The target is a rhodanese-like domain-containing protein from Pseudonocardiaceae.

Target sequence: MQVKEIDVDGFASARDGFEVLDVRSPEEFASGHVPGAVNVPLPGLGAVAGRFAGQRVFVICQSGGRSATAARTLTAAGADATSVAGGTAGWLESGRRVDTGL

Starting antibody Fv, numbered sequentially along its heavy (H:) and light (L:) chains: VH: QVQLVQSGAEVKKPGASVKVSCKASGYNITLLEFNWMRQAPGQGLEWMGWIWLLIRRKTYADKFQGRVTFTLDTSISTAYMELSRLRSDDTAVYYCARLDGFSEHAYDEKWGQGTLVTVSS VL: DVVMTQSPLSLPVTLGQPASISCRSSQSLPLSPDMNALHWYLQKPGQSPQLLIYLGSNRLWGVPDRFSGSGSGTDFTLKISRVEAEDVGVYYCMQSVTLRETFGQGTKLEIK

Folding the sequences together gives this model.
Amino acid sequence: MQVKEIDVDGFASARDGFEVLDVRSPEEFASGHVPGAVNVPLPGLGAVAGRFAGQRVFVICQSGGRSATAARTLTAAGADATSVAGGTAGWLESGRRVDTGL
Amino acid sequence: QVQLVQSGAEVKKPGASVKVSCKASGYNITLLEFNWMRQAPGQGLEWMGWIWLLIRRKTYADKFQGRVTFTLDTSISTAYMELSRLRSDDTAVYYCARLDGFSEHAYDEKWGQGTLVTVSS
Amino acid sequence: DVVMTQSPLSLPVTLGQPASISCRSSQSLPLSPDMNALHWYLQKPGQSPQLLIYLGSNRLWGVPDRFSGSGSGTDFTLKISRVEAEDVGVYYCMQSVTLRETFGQGTKLEIK
Repeated sequence: MQVKEIDVDGFASARDGFEVLDVRSPEEFASGHVPGAVNVPLPGLGAVAGRFAGQRVFVICQSGGRSATAARTLTAAGADATSVAGGTAGWLESGRRVDTGL
Repeated sequence: QVQLVQSGAEVKKPGASVKVSCKASGYNITLLEFNWMRQAPGQGLEWMGWIWLLIRRKTYADKFQGRVTFTLDTSISTAYMELSRLRSDDTAVYYCARLDGFSEHAYDEKWGQGTLVTVSS
Repeated sequence: DVVMTQSPLSLPVTLGQPASISCRSSQSLPLSPDMNALHWYLQKPGQSPQLLIYLGSNRLWGVPDRFSGSGSGTDFTLKISRVEAEDVGVYYCMQSVTLRETFGQGTKLEIK
């Protein structure tokens, strides 16, 4: 199944009002993450994926690989999930700010 | 390890309400997902619903819709379940459980010790 | 709601022998080819339930490797390779494929 994808600039424009799931490790998240993102590490995502049924969510990792996997899982659980191509690395490269900490 | 400590046993009459507390000391409970279950004497587990403040969502099982409310008091790190219009078949041990998803080992789920609620006339 | 059916409901086992518990769901539970929204709990006598296995086959951190979960579609199995005295209790399967979770009826494991 192909995963819905959006680039960083499109994501920045579309994200308001929707959950942003950062599927990196807690350590990666704490070192810098998209403002307003919530950390749901990929190894445990499936256990809570159903919580997002019927919701539009954006999924981000460091560079796009983990978030594509996460978006497939969320889509199977009934969410409208979109992976952010380029990830947090692309967000930073675009000159946008991050928050730190958990 | 953070433990979940629930309020003590309660005896209620039919038609009353009960509010069970679940204290998660040492955590910012806005990050935690809480599930509520119950277990009638000699019976299996029954899911009542969940609340997850981090994503601002909650869901109640259909059986309890309109009678159950989940809330959180972040100032005292406590989750609450309130069940109204009690009936004798609401007699059960009520459990809270929290999900902690911040471990490299995937996630962990811990349960409170249970709260016996007895509904009798 | 998704109905979860366990078998057997009572499982007497000799210490050191294997045990196997079956759980069948009224609909399939897949999240991916190797991931199912199916979880296993143990409630030891006088204790609260504890999660053992999540998403079909993943042991929670600290759970002994004698416990394993398997299955797909609608048929799932929990296996204990060598039963120890501490494994006594009631085992439940639970599905989370939807917003509304449901438990199986439970399987009481006893040492005979």

Nothing was measured in the laboratory; all structures and effects on binding are a model's predictions.

The first step mutated H:Arg56 to Lys in CDR-H2, and predicted binding stayed about the same. The arginine had formed a salt bridge with target Glu19, whereas the lysine made no lasting contact despite its equal charge. The bridge therefore seemed to contribute little. The starting design remained the reference, the design on which each new mutation was made and against which it was judged.

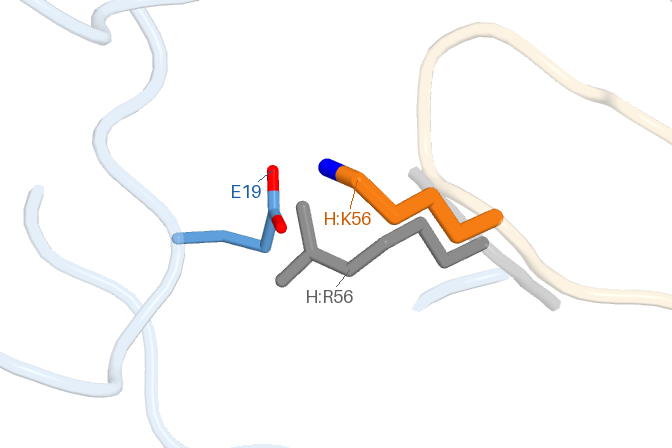
H:Arg56 to Lys near target Glu19, with the old side chain in gray, the new one in orange and the target residue in blue. These views use one predicted model apiece and draw its polar contacts as dashes; the discussion ignores those that don't recur across predictions.

The second step changed H:Trp52 to Ile, also in CDR-H2, and was predicted to impair binding severely. The broad indole ring had rested against target Val48, Arg51 and Phe52. With isoleucine, the model could not place the binder reliably, so the likely cause, too small a side chain for this patch, was only an inference. Tryptophan stayed.

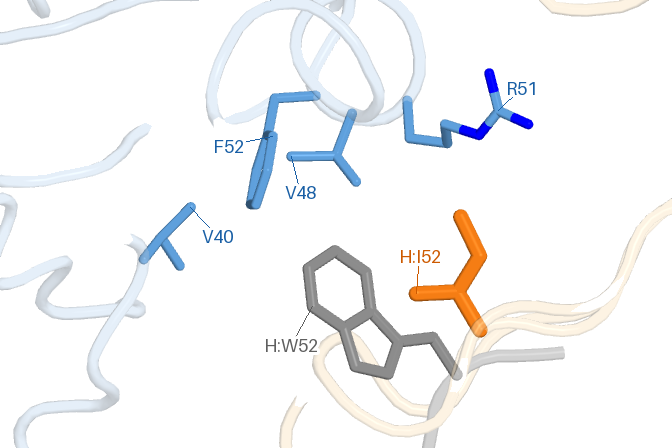
H:Trp52 to Ile, with target Val40, Val48, Arg51 and Phe52.

With H:Arg57 to Lys in the same loop, the modelled interaction became much weaker. Arginine had hydrogen-bonded to the backbone of target Arg51 and to target Gln55, against which it also lay. The lysine variant gave no trustworthy structure and was dropped. Positive charge alone was apparently no substitute for the guanidinium group.

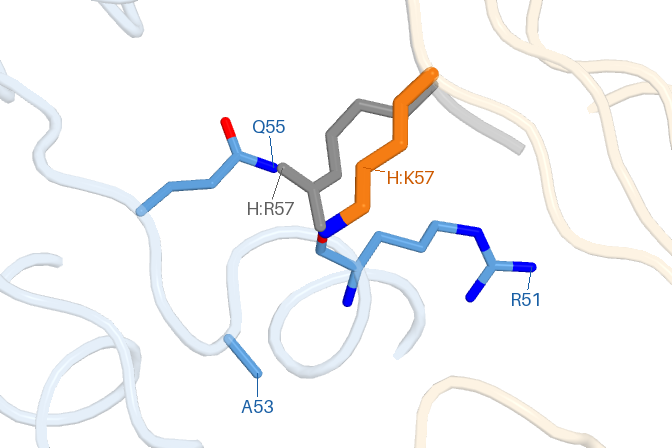
H:Arg57 to Lys, with target Arg51, Ala53 and Gln55.

Step four, L:His39 to Tyr in CDR-L1, left predicted binding essentially unchanged. Histidine had only grazed target Ala47, and tyrosine brushed target Gly46 and Ala47 just as lightly. Neither ring engaged this helix firmly, and the reference stood.

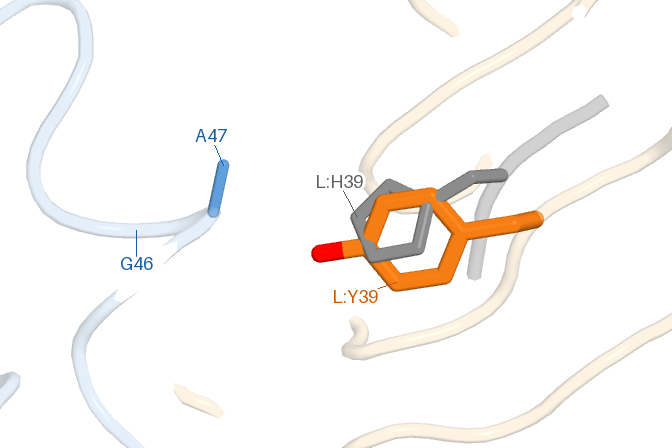
L:His39 to Tyr, beside target Gly46 and Ala47.

The calculation was indifferent to step five, H:Ala106 to Phe in CDR-H3. Both side chains sat against target Pro43, and the much larger ring found no further partner. A methyl group appeared sufficient for this contact, and alanine was retained.

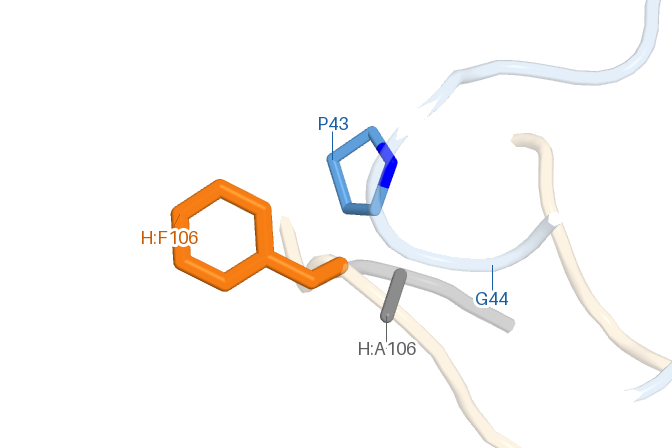
H:Ala106 to Phe, beside target Pro43 and Gly44.

Step six mutated L:Glu101 to Asp in CDR-L3 and was predicted to improve binding. Either acid formed a salt bridge with target Arg51, but with aspartate in place, H:Asn35 also hydrogen-bonded to that arginine. Shortening the side chain by a methylene group may have let the arginine settle more comfortably among its partners. This variant became the reference.

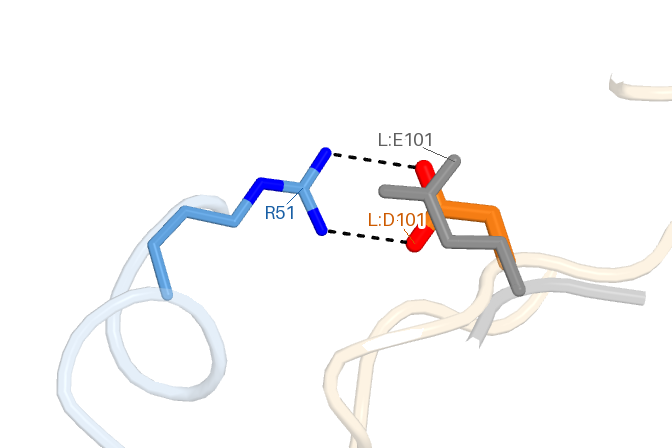
L:Glu101 to Asp, with target Arg51.

Next came H:Trp52 to Phe, which the calculation strongly disfavored. In the new reference, tryptophan touched target Val40, Val48, Arg51 and Phe52; phenylalanine held on to Arg51 and Phe52 but lost the valines. H:Ile55 gained contact with target Arg51, while H:Phe102 lost target Asn39 and L:Leu31 lost target Thr73. An aromatic ring seemed insufficient without the reach of the indole, and the mutation was discarded.

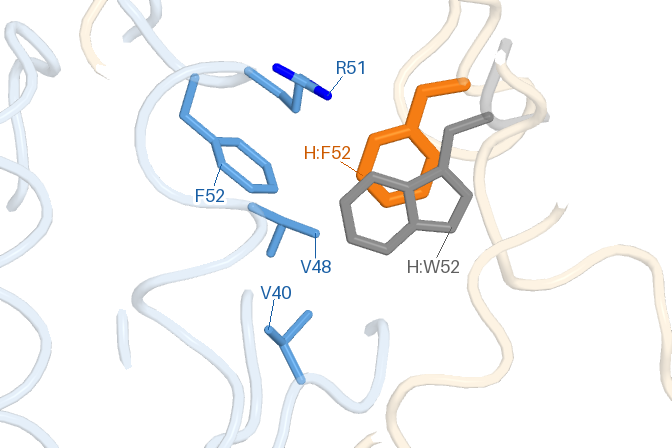
H:Trp52 to Phe, with target Val40, Val48, Arg51 and Phe52.

Step eight repeated H:Arg57 to Lys, now alongside L:Asp101, and the variant was predicted to bind worse. Lysine still lay against target Gln55, but the hydrogen bond to the backbone of target Arg51 disappeared, as did the bond from H:Asn35 to that residue. The shorter side chain probably could not reach the backbone as arginine did. Arginine was kept.

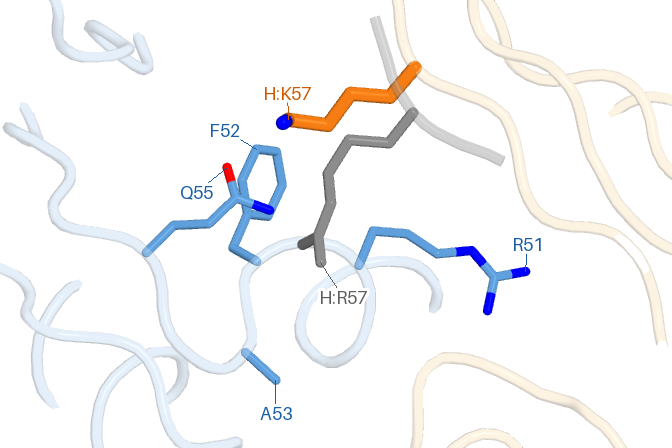
H:Arg57 to Lys, with target Arg51, Phe52, Ala53 and Gln55.

Changing H:Arg57 to His in step nine was predicted to diminish binding greatly. Histidine lost the backbone hydrogen bond to target Arg51 and, unlike lysine, scarcely reached target Gln55. Being shorter still and mostly uncharged, it seemed unable to do either of arginine's jobs. The reference did not change.

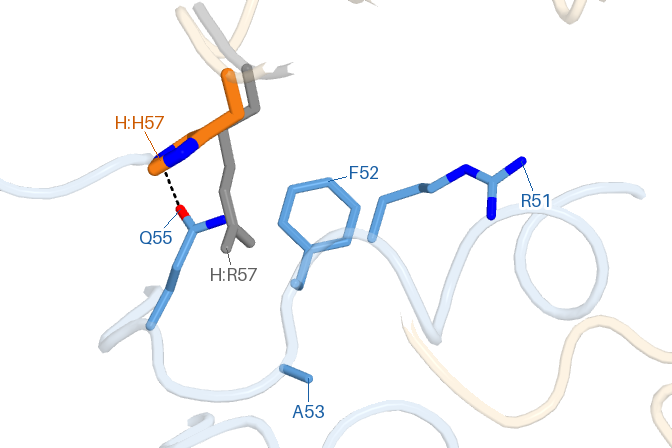
H:Arg57 to His, with target Arg51, Phe52, Ala53 and Gln55.

In step ten, L:Val97 to Phe in CDR-L3, the modelled interaction grew stronger. Valine had made only glancing contact with target Gly50, whereas phenylalanine lay against target Ala76 and Ala77. Alanines on a helix offer a low, nonpolar surface that a flat ring can cover, which plausibly explained the gain. H:Phe102 lost its contact with target Asn39, but the mutation was carried forward together with L:Asp101.

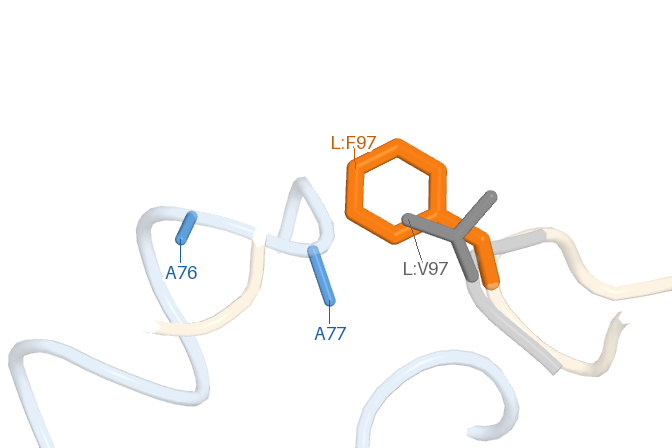
L:Val97 to Phe, with target Ala76 and Ala77.

Step eleven, L:Leu55 to His in CDR-L2, gave a variant predicted to bind far worse. Histidine kept leucine's contact with target Gly46 and added a hydrogen bond to the backbone of target Ala47, a residue that H:Leu99 now also pressed against. These contacts did not explain the result, although burying a polar ring may have carried a cost. Leucine remained.

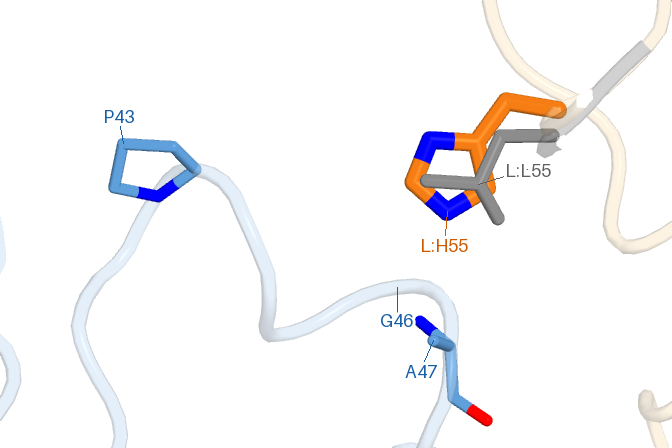
L:Leu55 to His, with target Pro43, Gly46 and Ala47.

The mutation of H:Gly101 to Ile in CDR-H3, step twelve, was predicted to boost binding. Glycine, with no side chain, had merely skimmed target Pro41. Isoleucine nestled against target Val40, Gly44 and Val48, presumably filling a nonpolar space that had been poorly occupied. H:Trp52 gave up its contact with target Val40, and H:Phe102 regained target Asn39. The isoleucine joined L:Asp101 and L:Phe97 in the reference.

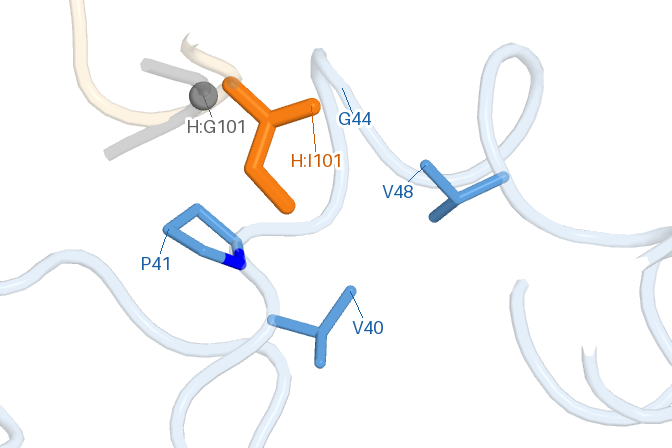
H:Gly101 to Ile, with target Val40, Pro41, Gly44 and Val48.

Step thirteen changed L:Ser32 to Leu in CDR-L1, with no appreciable effect on the modelled interaction. Serine had no consistent partner, while leucine reached target Thr73. An added contact thus did not guarantee a gain, perhaps because this one lay at the margin of the site. Serine was retained.

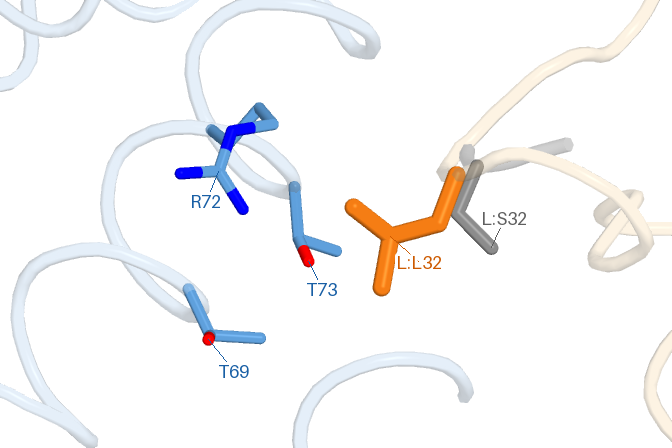
L:Ser32 to Leu, with target Thr69, Arg72 and Thr73.

After L:Pro30 to Val in the same loop, the design was predicted to bind about as well as the reference. Each residue made only faint contact with target Ala76, and the loop did not appear to depend on the rigidity of proline. The mutation was not adopted.

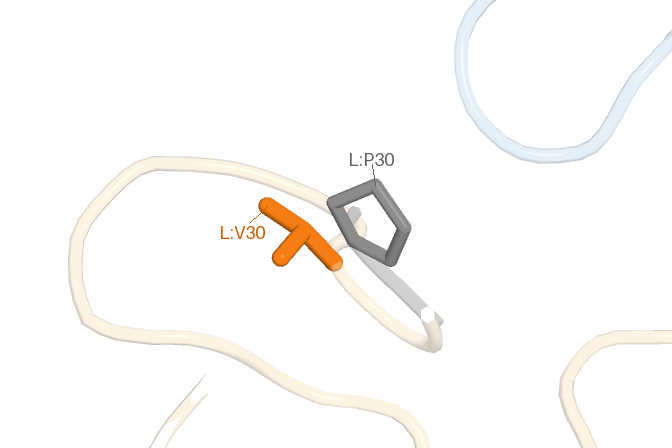
L:Pro30 to Val, with no target residue near enough to be drawn.

Step fifteen, H:Phe102 to Tyr in CDR-H3, came out neutral in the calculation. Phenylalanine had rested on target Pro26, Asn39 and Pro41. Tyrosine added a hydrogen bond to the backbone of Asn39 but lost Pro26, and H:Ile101 lost its contact with target Val48. Gains and losses may have cancelled, or the position may have mattered little. Phenylalanine stayed.

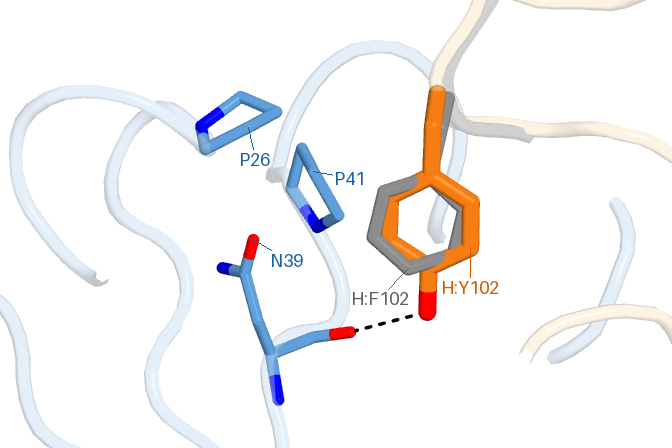
H:Phe102 to Tyr, with target Pro26, Asn39 and Pro41.

When step sixteen mutated H:Trp52 to Arg, the modelled interaction weakened sharply. Tryptophan's packing against target Val48, Arg51 and Phe52 vanished, and arginine found no stable partner. The hydrogen bond from H:Asn35 to target Arg51, by then absent from the reference, returned without compensating. A flexible cation was probably ill suited to a patch of nonpolar residues and another arginine, and it was rejected.

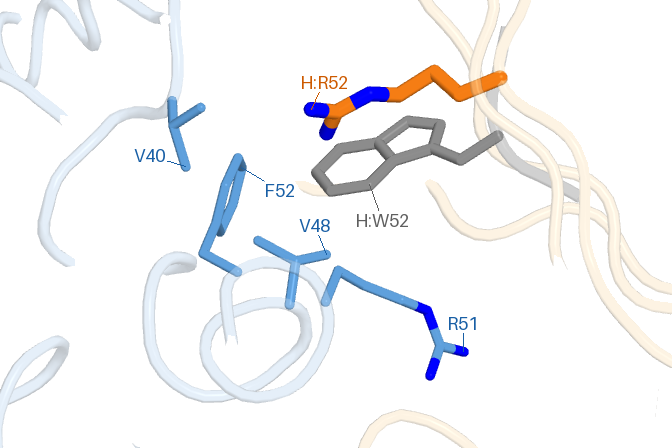
H:Trp52 to Arg, with target Val40, Val48, Arg51 and Phe52.

Step seventeen, H:Phe102 to Ser, made little difference to predicted binding. The ring's packing against target Pro26, Asn39 and Pro41 gave way to slight contact with the prolines alone. Taken with the tyrosine variant, this suggested that the position contributed little, however well packed it looked. The reference was kept.

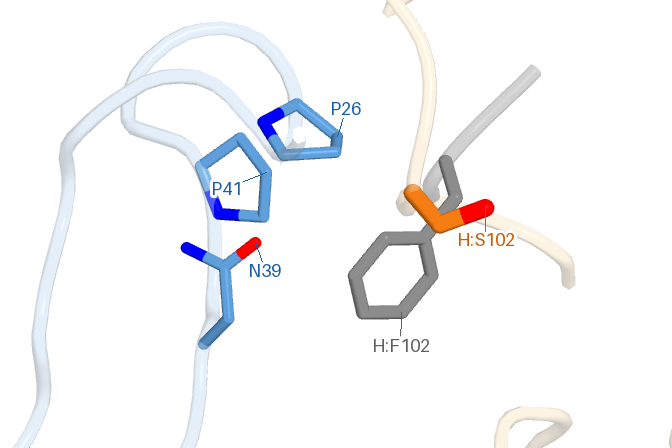
H:Phe102 to Ser, with target Pro26, Asn39 and Pro41.

Step eighteen changed H:Leu99 to Ile in CDR-H3, and the modelled interaction held steady. Leucine had lightly touched target Ala47 and Val48, and its isomer brushed only Val48. H:Asn35 regained its hydrogen bond to target Arg51 and L:Leu55 picked up target Ala47, with no evident net benefit. Leucine was left in place.

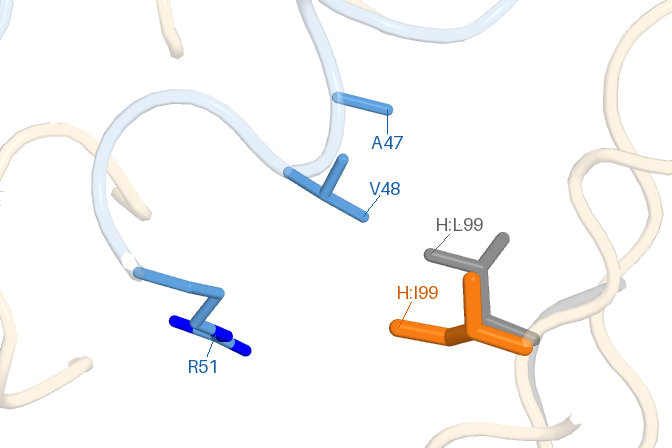
H:Leu99 to Ile, with target Ala47, Val48 and Arg51.

The best design in the series was therefore that of step twelve, combining L:Glu101 to Asp, L:Val97 to Phe and H:Gly101 to Ile. It was predicted to bind far better than the starting Fv, and its interface was modelled with confidence.

Final sequence: VH: QVQLVQSGAEVKKPGASVKVSCKASGYNITLLEFNWMRQAPGQGLEWMGWIWLLIRRKTYADKFQGRVTFTLDTSISTAYMELSRLRSDDTAVYYCARLDIFSEHAYDEKWGQGTLVTVSS VL: DVVMTQSPLSLPVTLGQPASISCRSSQSLPLSPDMNALHWYLQKPGQSPQLLIYLGSNRLWGVPDRFSGSGSGTDFTLKISRVEAEDVGVYYCMQSFTLRDTFGQGTKLEIK

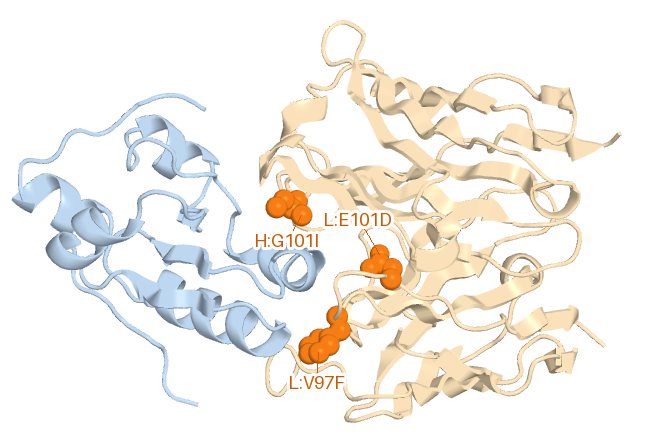
The whole final complex, with the target in pale blue, the binder in pale orange and the side chains that differ from the start as orange spheres.

Overall, the predictions favored a binder that surrounded target Arg51 and covered the nonpolar surface nearby. H:Glu33 and L:Asp101 formed salt bridges with that arginine, with the shorter acid preferred at the light-chain position, while H:Trp50, H:Trp52 and L:Leu99 packed around it. Among the residues tried, H:52 needed tryptophan, which spanned target Val48, Arg51 and Phe52, and H:57 needed arginine, which reached the target backbone. Hydrophobic side chains were favored at H:101, where isoleucine met target Val40, Gly44 and Val48, at L:97, where phenylalanine covered target Ala76 and Ala77, and at L:55, where leucine lay on target Gly46.

The mutations to avoid, by these predictions, were smaller or charged residues at H:52, shorter substitutes for H:Arg57, and histidine at L:55. Positions H:56, H:99, H:102, H:106, L:30, L:32 and L:39 tolerated the substitutions tried but gained nothing from them, even where a new contact appeared.